# Side-chain swaps in a minibinder against a Halosegnis oxidase family protein

A loop tryptophan stands out at this site, among other aromatic rings and scattered charges. The target is a pyridoxamine 5'-phosphate oxidase family protein from Halosegnis, possibly a single domain of it. All structures and predicted shifts in binding come from calculation, with no measurement to confirm them.

Target: MEIVEDTLGVPIATFLARPLFAHIATASPDGPRDSPVWFLYDEETETVWIDADRASNSFTDRIEEDERVAVSVVDSEPARGLIQHVGVRGTATLEPFDAERAGRLYAKYLGAGRETWDDRFHTYVEQPPDSATLVRVEPETVVARDQSYRPAPTY

Starting binder: HRLSRERREAYLEFVSRMLRLLADGSDESAAEAEAGLAEAGEIYSAEELEEIALLINEYMKDSDLDDDELGNAMYLISRVRNLAWRKS

In silico complex, binder last:
């Protein structure tokens, strides 16, 4: 992958390890679509993995038709003047569901105590339905920016 | 009995309110949800925010959520856990 710009001030992998929400942009004949997703970044392979199910996530159909995607991850808090983001452009594929990878992805957002997880996530890691999949994104270009500002003191 | 009754009720009221605002989807409800998250970040400790995140897990377990409702809960968990991260 090519890092086009990096003003983030922390390693990109450290930023992407946080339980931040992501958006994946997918192409279609009718124009782009934006979908809210959970994700896991694998630093060793430099890949982004996205939680998906073909029965409920229409972006999976769009990826099969056109592999070009963009992924954005934003950390923003206007009251503190915080705005940091990572944008990825690349290609996506639907991969066979992998319970170990999915389990790590779920733990990132739900916490390590699996007993607290909704049964659907247990089902995915123990007996995944045929529709279960993971989207693998291969980043081609990455932009990472800290655009934070100092708001006026309000006390 | 991992939480006191009073703390649990307060956290569940927060979670329920946020999920109703997210489900509404209007610009006004979205702004109110953002204000609620900002307030939670001010008044709750990192430990309390993590406990709230666990209650969102419980909400998902105890409810018959459709895909949109599940997506809202997944979004809210991410927001709450990131607030906890900022305070740790």
């Amino acid at each position: 992958m090519e890092i086009v710009e990096d003003t983030l001030g922390v390693p990109i992998a450290t930023f992407l390890a946080r339980p931040l929400f992501a958006h994946i942009a997918t192409a279609s004949p009718d124009g782009p679509r934006d979908s809210p997703v959970w994700f896991l970044y694998d630093e060793e392979t430099e890949t982004v993995w996205i939680d998906a199910d073909r029965a409920s996530n229409s972006f999976t159909d769009r990826i099969e038709e056109d592999e070009r995607v963009a992924v954005s991850v934003v950390d923003s808090e206007p009251a503190r003047g915080l705005i940091q983001h990572v944008g990825v452009r690349g290609t996506a594929t639907l991969e066979p569901f992998d319970a170990e990878r999915a389990g790590r992805l779920y733990a990132k957002y739900l916490g390590a105590g699996r007993e607290t997880w909704d049964d659907r996530f247990h089902t995915y890691v123990e007996q995944p339905p045929d529709s279960a999949t993971l989207v693998r994104v291969e980043p081609e270009t990455v932009v990472a920016r800290d655009q934070s500002y100092r708001p006026a003191p309000t006390y | 009995h991992r939480l006191s009754r009073e703390r649990r009720e307060a956290y569940l009221e927060f979670v329920s309110r946020m999920l109703r605002l997210l489900a509404d989807g209007s610009d006004e409800s979205a702004a109110e949800a953002e204000a609620g998250l900002a307030e939670a970040g001010e008044i709750y400790s990192a430990e309390e925010l993590e406990e709230i995140a666990l209650l969102i897990n419980e909400y998902m377990k105890d409810s018959d959520l459709d895909d949109d409702e599940l997506g809202n809960a997944m979004y809210l968990i991410s927001r709450v856990r990131n607030l906890a991260w900022r305070k740790s």

The 88-residue binder docks through helices 3 and 4. Every swap is in the binder, and each variant is built on and compared with the incumbent, the best design so far.

## Variant 1

Serine 63 to lysine, leucine 65 to glutamate, aspartate 67 to asparagine and isoleucine 77 to methionine rank far worse together. No reliable pose emerges. Of the original residues, Ile77 rests against target Leu110 and Leu65 grazes target Arg120. Disturbing that nonpolar packing may be costly, but the swaps cannot be separated.

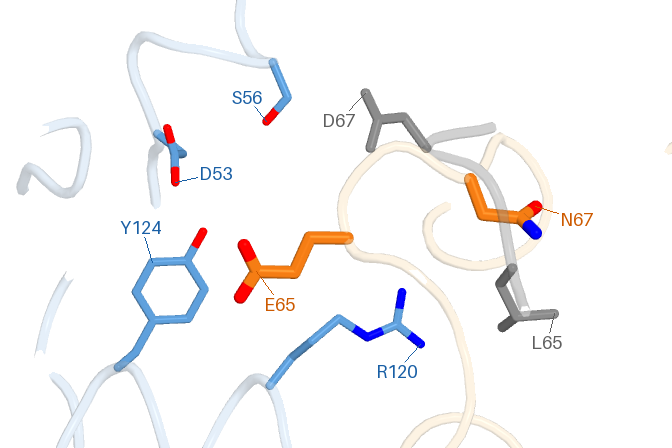
Leucine 65 to glutamate and aspartate 67 to asparagine, overlaid on the earlier pose near target Ser56 and Arg120, with old side chains gray, new ones orange and target residues blue. Here and below, any dashes link polar atoms that lie close in one sampled model; a bond that most other predictions lack is treated as absent in the text.

## Variant 2

The calculation favors serine 16 to glutamate with methionine 74 to lysine, giving a new incumbent. Position 16, in helix 1, stays clear of the target. Lys74 keeps methionine's packing and main-chain hydrogen bond with target Trp38, plausibly because its long stem can also lie against a ring. These unchanged contacts leave the gain unexplained.

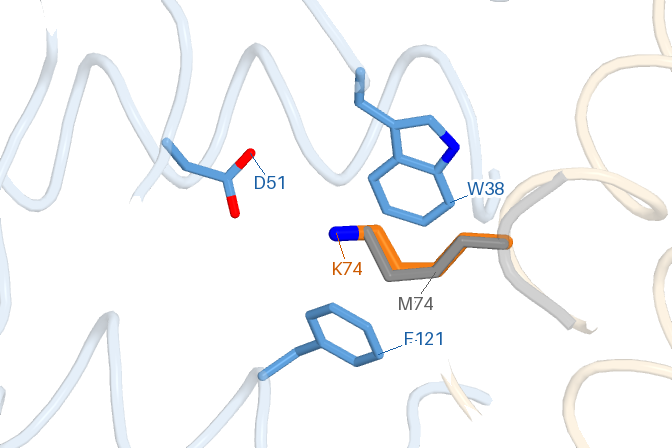
Methionine 74 to lysine beside target Trp38, Asp51 and Phe121.

## Variant 3

For lysine 61 to arginine with lysine 74 to valine, the predicted effect is strongly negative. Arg61 lacks lysine's hydrogen bond to the target's Glu115 backbone. Val74 touches target Trp38 and Phe121 but loses the main-chain bond, hinting that helix 4 shifts. Binder Asn57 also loses its bond to target Thr116, although binder Arg81 gains one to the target's Lys108 backbone.

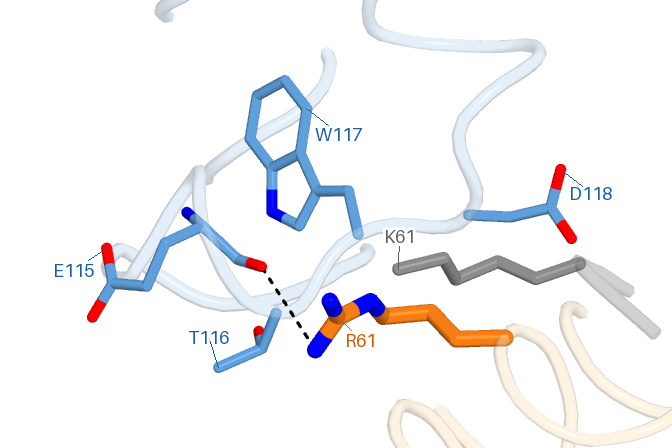
Lysine 61 to arginine near target Glu115, Thr116, Trp117 and Asp118.

## Variant 4

Aspartate 67 to glutamate, lysine 74 to arginine, tyrosine 75 to histidine and arginine 86 to serine are heavily disfavored by the calculation. Glu67 still skims target Ser56, His75 still meets target Phe21, and Arg74 adds a salt bridge to target Asp51. Short, neutral Ser86, however, gives up the salt bridges to target Asp75 and Glu77, the likeliest cost.

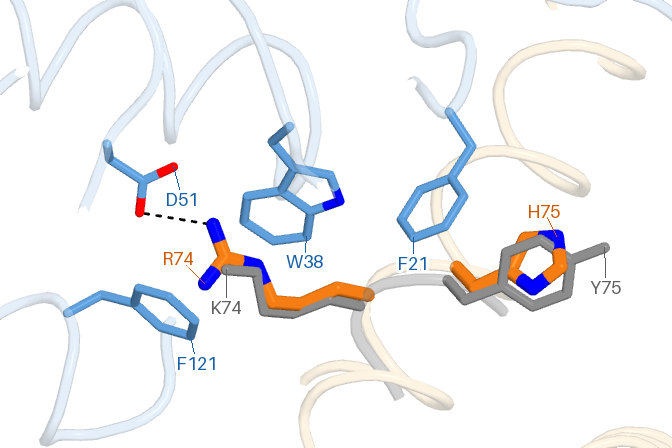
Lysine 74 to arginine and tyrosine 75 to histidine near target Phe21, Trp38 and Asp51.

## Variant 5

With aspartate 66 to leucine and arginine 81 to lysine, the design ranks much worse. Loop position 66 has no lasting contact either way. Lys81 keeps target Pro19 but loses both packing and a backbone hydrogen bond at target Tyr109, suggesting that arginine's flat, longer-reaching tip matters. Binder Asn57 also trades its usual contacts for a bond to the target's Thr116 backbone.

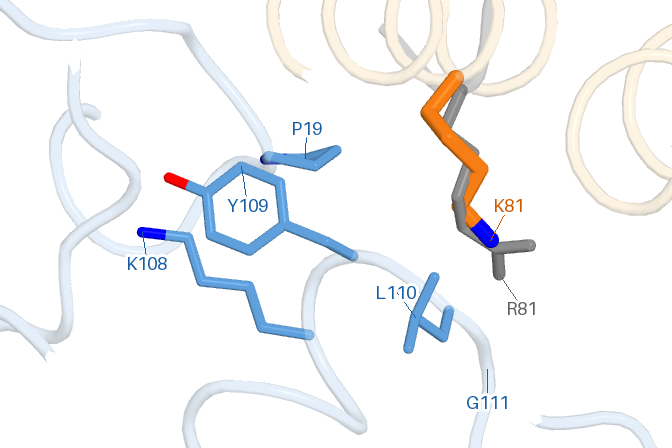
Arginine 81 to lysine beside target Pro19 and Tyr109.

## Variant 6

Asparagine 57 to tryptophan, methionine 60 to leucine, lysine 74 to isoleucine and arginine 86 to lysine have a large negative predicted effect. The binder cannot be placed with confidence. Asn57 normally hydrogen-bonds to target Thr116 and the Leu110 backbone, a role a bulky indole probably cannot fill, though the other swaps may contribute.

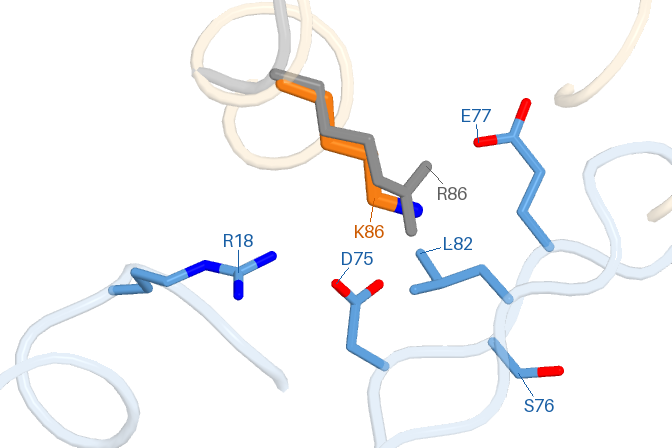
Arginine 86 to lysine, overlaid on the earlier pose near target Arg18, Asp75 and Glu77.

## Variant 7

The calculation strongly disfavors lysine 61 to arginine paired with leucine 65 to alanine. Arg61 again misses the target's Glu115 backbone and now touches only target Asp118. Ala65 loses the loop's main-chain bond to target Arg120, and binder Asn57 lets go of target Leu110. The repeated loss suggests that lysine's compact amine fits better at 61.

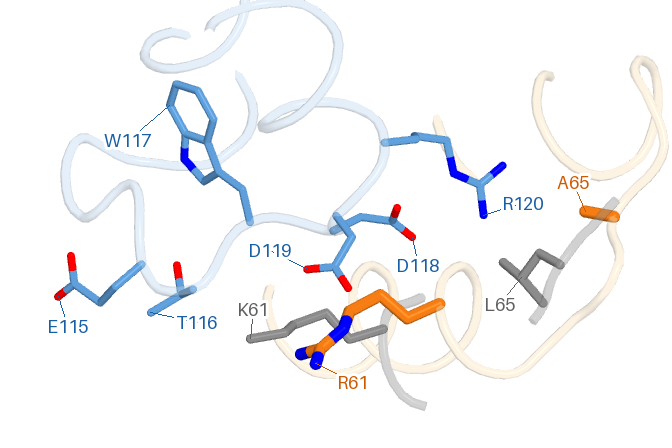
Lysine 61 to arginine and leucine 65 to alanine along target Glu115 to Arg120.

## Variant 8

Aspartate 62 to lysine plus tyrosine 75 to glutamate ranks well below the incumbent. Lys62 brushes the like-charged target Arg120, while Glu75 puts an acid against target Phe21 where a ring was. Both pairings look chemically poor. Binder Asn57 loses its hydrogen bonds, and new links from binder Met60 to target Arg120 and binder Lys74 to target Asp51 apparently do not compensate.

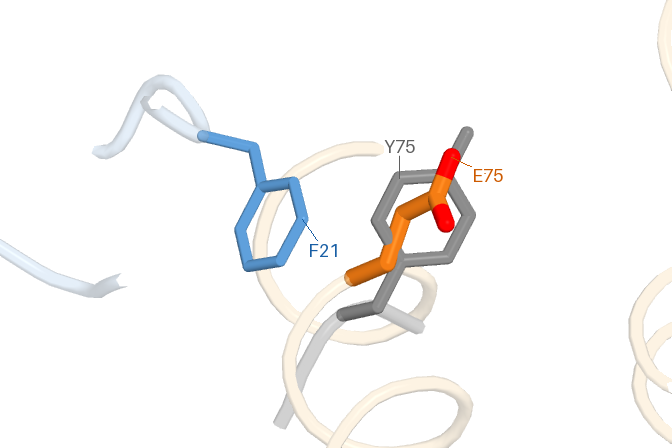
Tyrosine 75 to glutamate beside target Phe21.

## Variant 9

Lysine 61 to alanine, lysine 74 to threonine, isoleucine 77 to tyrosine and serine 78 to alanine rank far worse. The pose is too uncertain to read. Alanines cannot supply the side-chain hydrogen bonds that Lys61 and Ser78 offer the target backbone, and tyrosine may crowd target Tyr109, which Ile77 touches in the incumbent.

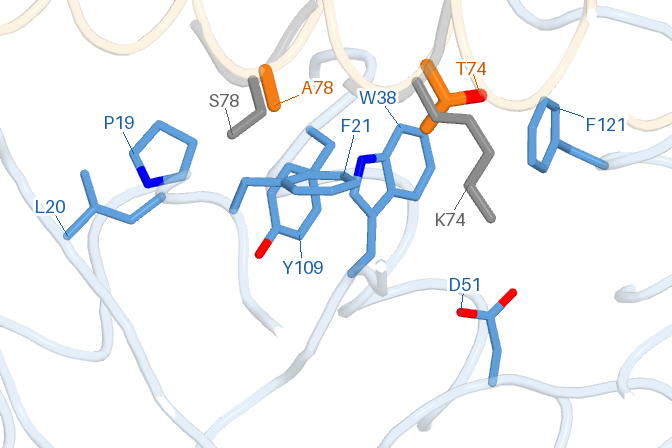
Serine 78 to alanine and lysine 74 to threonine, overlaid on the earlier pose near target Pro19, Phe21 and Trp38.

## Variant 10

The predicted effect of lysine 74 to glutamine, tyrosine 75 to phenylalanine, arginine 81 to methionine and asparagine 82 to glutamate is sharply negative. No dependable complex results. Methionine cannot reproduce Arg81's bond to the target's Tyr109 backbone. Asn82 bonds to both target Arg18 and Asp75, and glutamate would probably repel the latter.

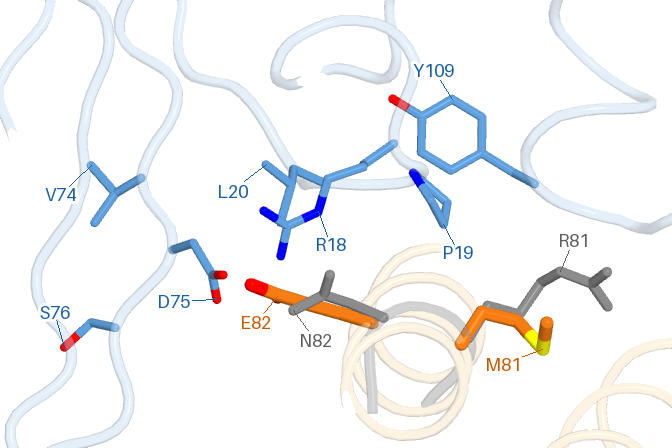
Arginine 81 to methionine and asparagine 82 to glutamate, overlaid on the earlier pose near target Arg18, Asp75 and Tyr109.

## Variant 11

Leucine 54 to glycine with arginine 81 to glutamine is strongly disfavored by the calculation. Docking is again uncertain. Glycine removes the side chain that leans on target Thr116 and may loosen helix 3. Glutamine may be too short to span target Pro19 and Tyr109 as arginine does.

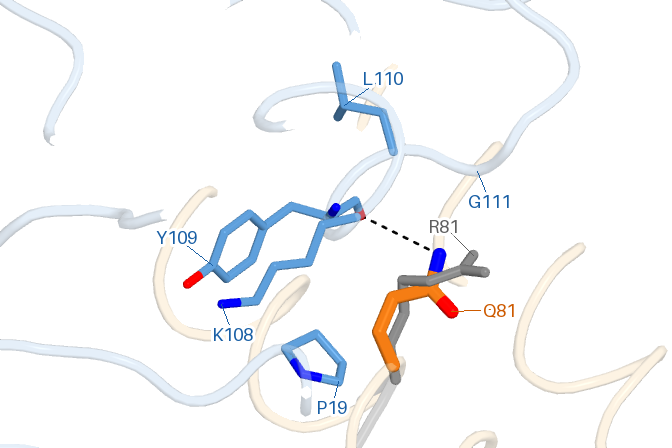
Arginine 81 to glutamine near target Pro19 and Tyr109.

## Variant 12

Combining arginine 7 to glutamine, glycine 25 to aspartate, leucine 70 to phenylalanine and lysine 74 to methionine ranks much worse. The pose is unresolved. Methionine already packs against target Trp38 in the starting design, so suspicion falls more on a bulkier Phe70 against target Arg120, or on lost loop flexibility at the noncontacting position 25.

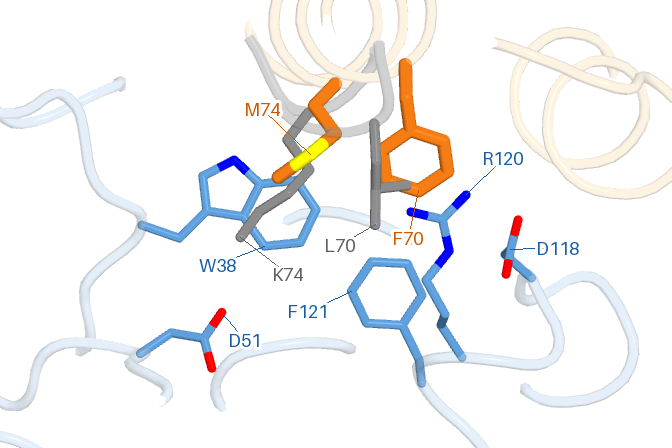
Leucine 70 to phenylalanine and lysine 74 to methionine near target Trp38, Arg120 and Phe121.

## Variant 13

Leucine 3 to methionine and alanine 30 to arginine rank better, and both carry forward. These positions, in helices 1 and 2, make no lasting target contact before or after. Binder Arg86 stops packing against target Glu77 but keeps its salt bridges. The interface offers no clear reason for the gain.

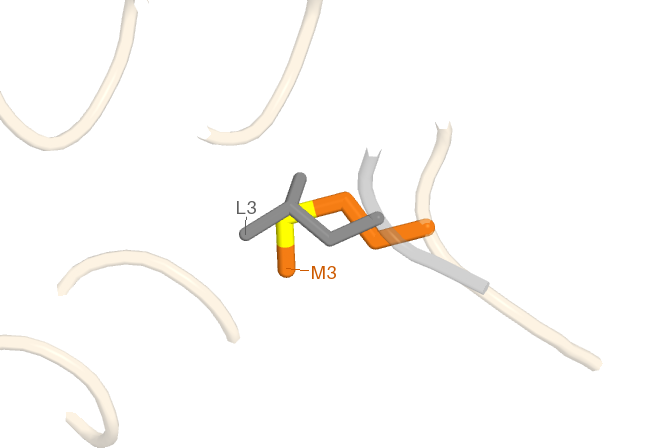
Leucine 3 to methionine, with no target residue close enough to draw.

## Variant 14

For tyrosine 75 to glutamine, isoleucine 77 to methionine, arginine 81 to histidine and arginine 86 to methionine, the predicted effect is large and negative. No trustworthy placement is found. All sit on helix 4's contact face. Met86 cannot form salt bridges, and His81 probably falls short of the backbone at target Tyr109 and Leu110, where Arg81 bonds.

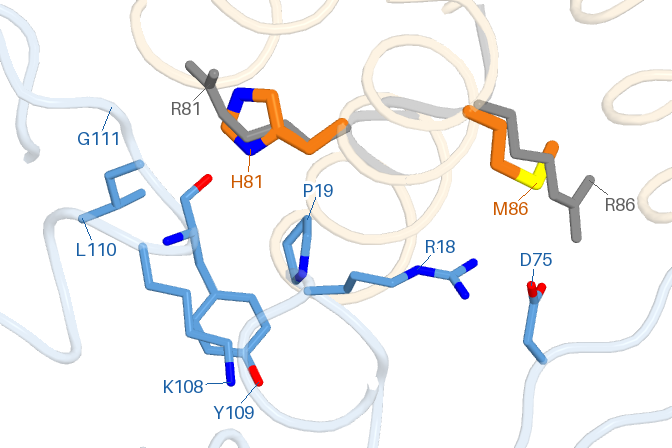
Arginine 86 to methionine and arginine 81 to histidine, overlaid on the earlier pose near target Arg18, Asp75 and Tyr109.

## Variant 15

The calculation favors leucine 12 to arginine, isoleucine 43 to arginine, leucine 49 to phenylalanine and isoleucine 56 to valine, and all are kept. None holds a target contact before or after. Binder Ile77 gains packing on target Trp38, while binder Asn57 loses packing on target Thr116 but retains its hydrogen bonds. A small adjustment of the helical bundle could be responsible.

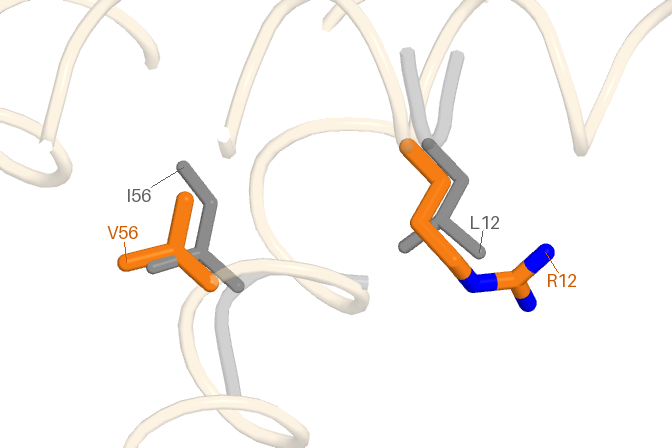
Leucine 12 to arginine and isoleucine 56 to valine, with no target residue close enough to draw.

## The best design and what the target asks for

Variant 15, which inherits the swaps of variants 2 and 13, is the best overall. It ranks far better than the start, with a confidently predicted interface.

Final binder: HRMSRERREAYREFVERMLRLLADGSDESRAEAEAGLAEAGERYSAEEFEEIALLVNEYMKDSDLDDDELGNAKYLISRVRNLAWRKS

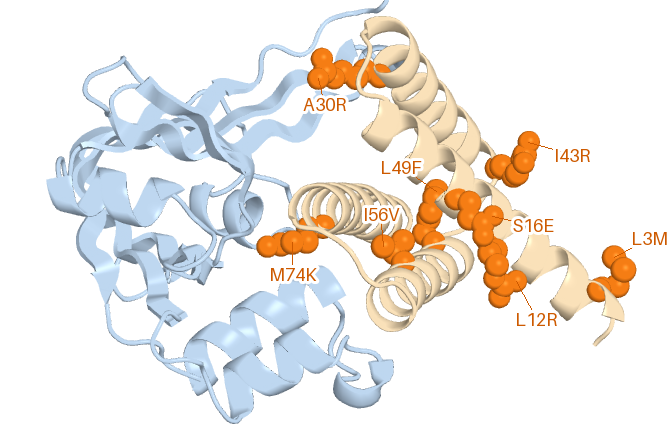
The final complex, target pale blue and binder pale orange, with side chains that differ from the start as orange spheres.

No variant isolates one swap, so these preferences are inferred. On binder helix 3, the predictions favor compact polar ends that bond to target backbone: Asn57 at Leu110 and Lys61 at Glu115. Binder Leu54 and Met60 add nonpolar packing.

On helix 4, they favor leucine at 70 against target Arg120, lysine at 74 and isoleucine at 77 against target Trp38, and an aromatic ring at 75 against target Phe21. Small Ser78 and long Arg81 bond to target backbone. Binder Asn82 bridges target Arg18 and Asp75, binder Trp85 rests on that arginine, and binder Arg86 pairs with target Asp75 and Glu77.

The predictions argue against replacing Lys61, Arg81 or Arg86, even conservatively, and against trading existing hydrogen bonds for a salt bridge to target Asp51. They favor preserving this contact face while varying the helices behind it.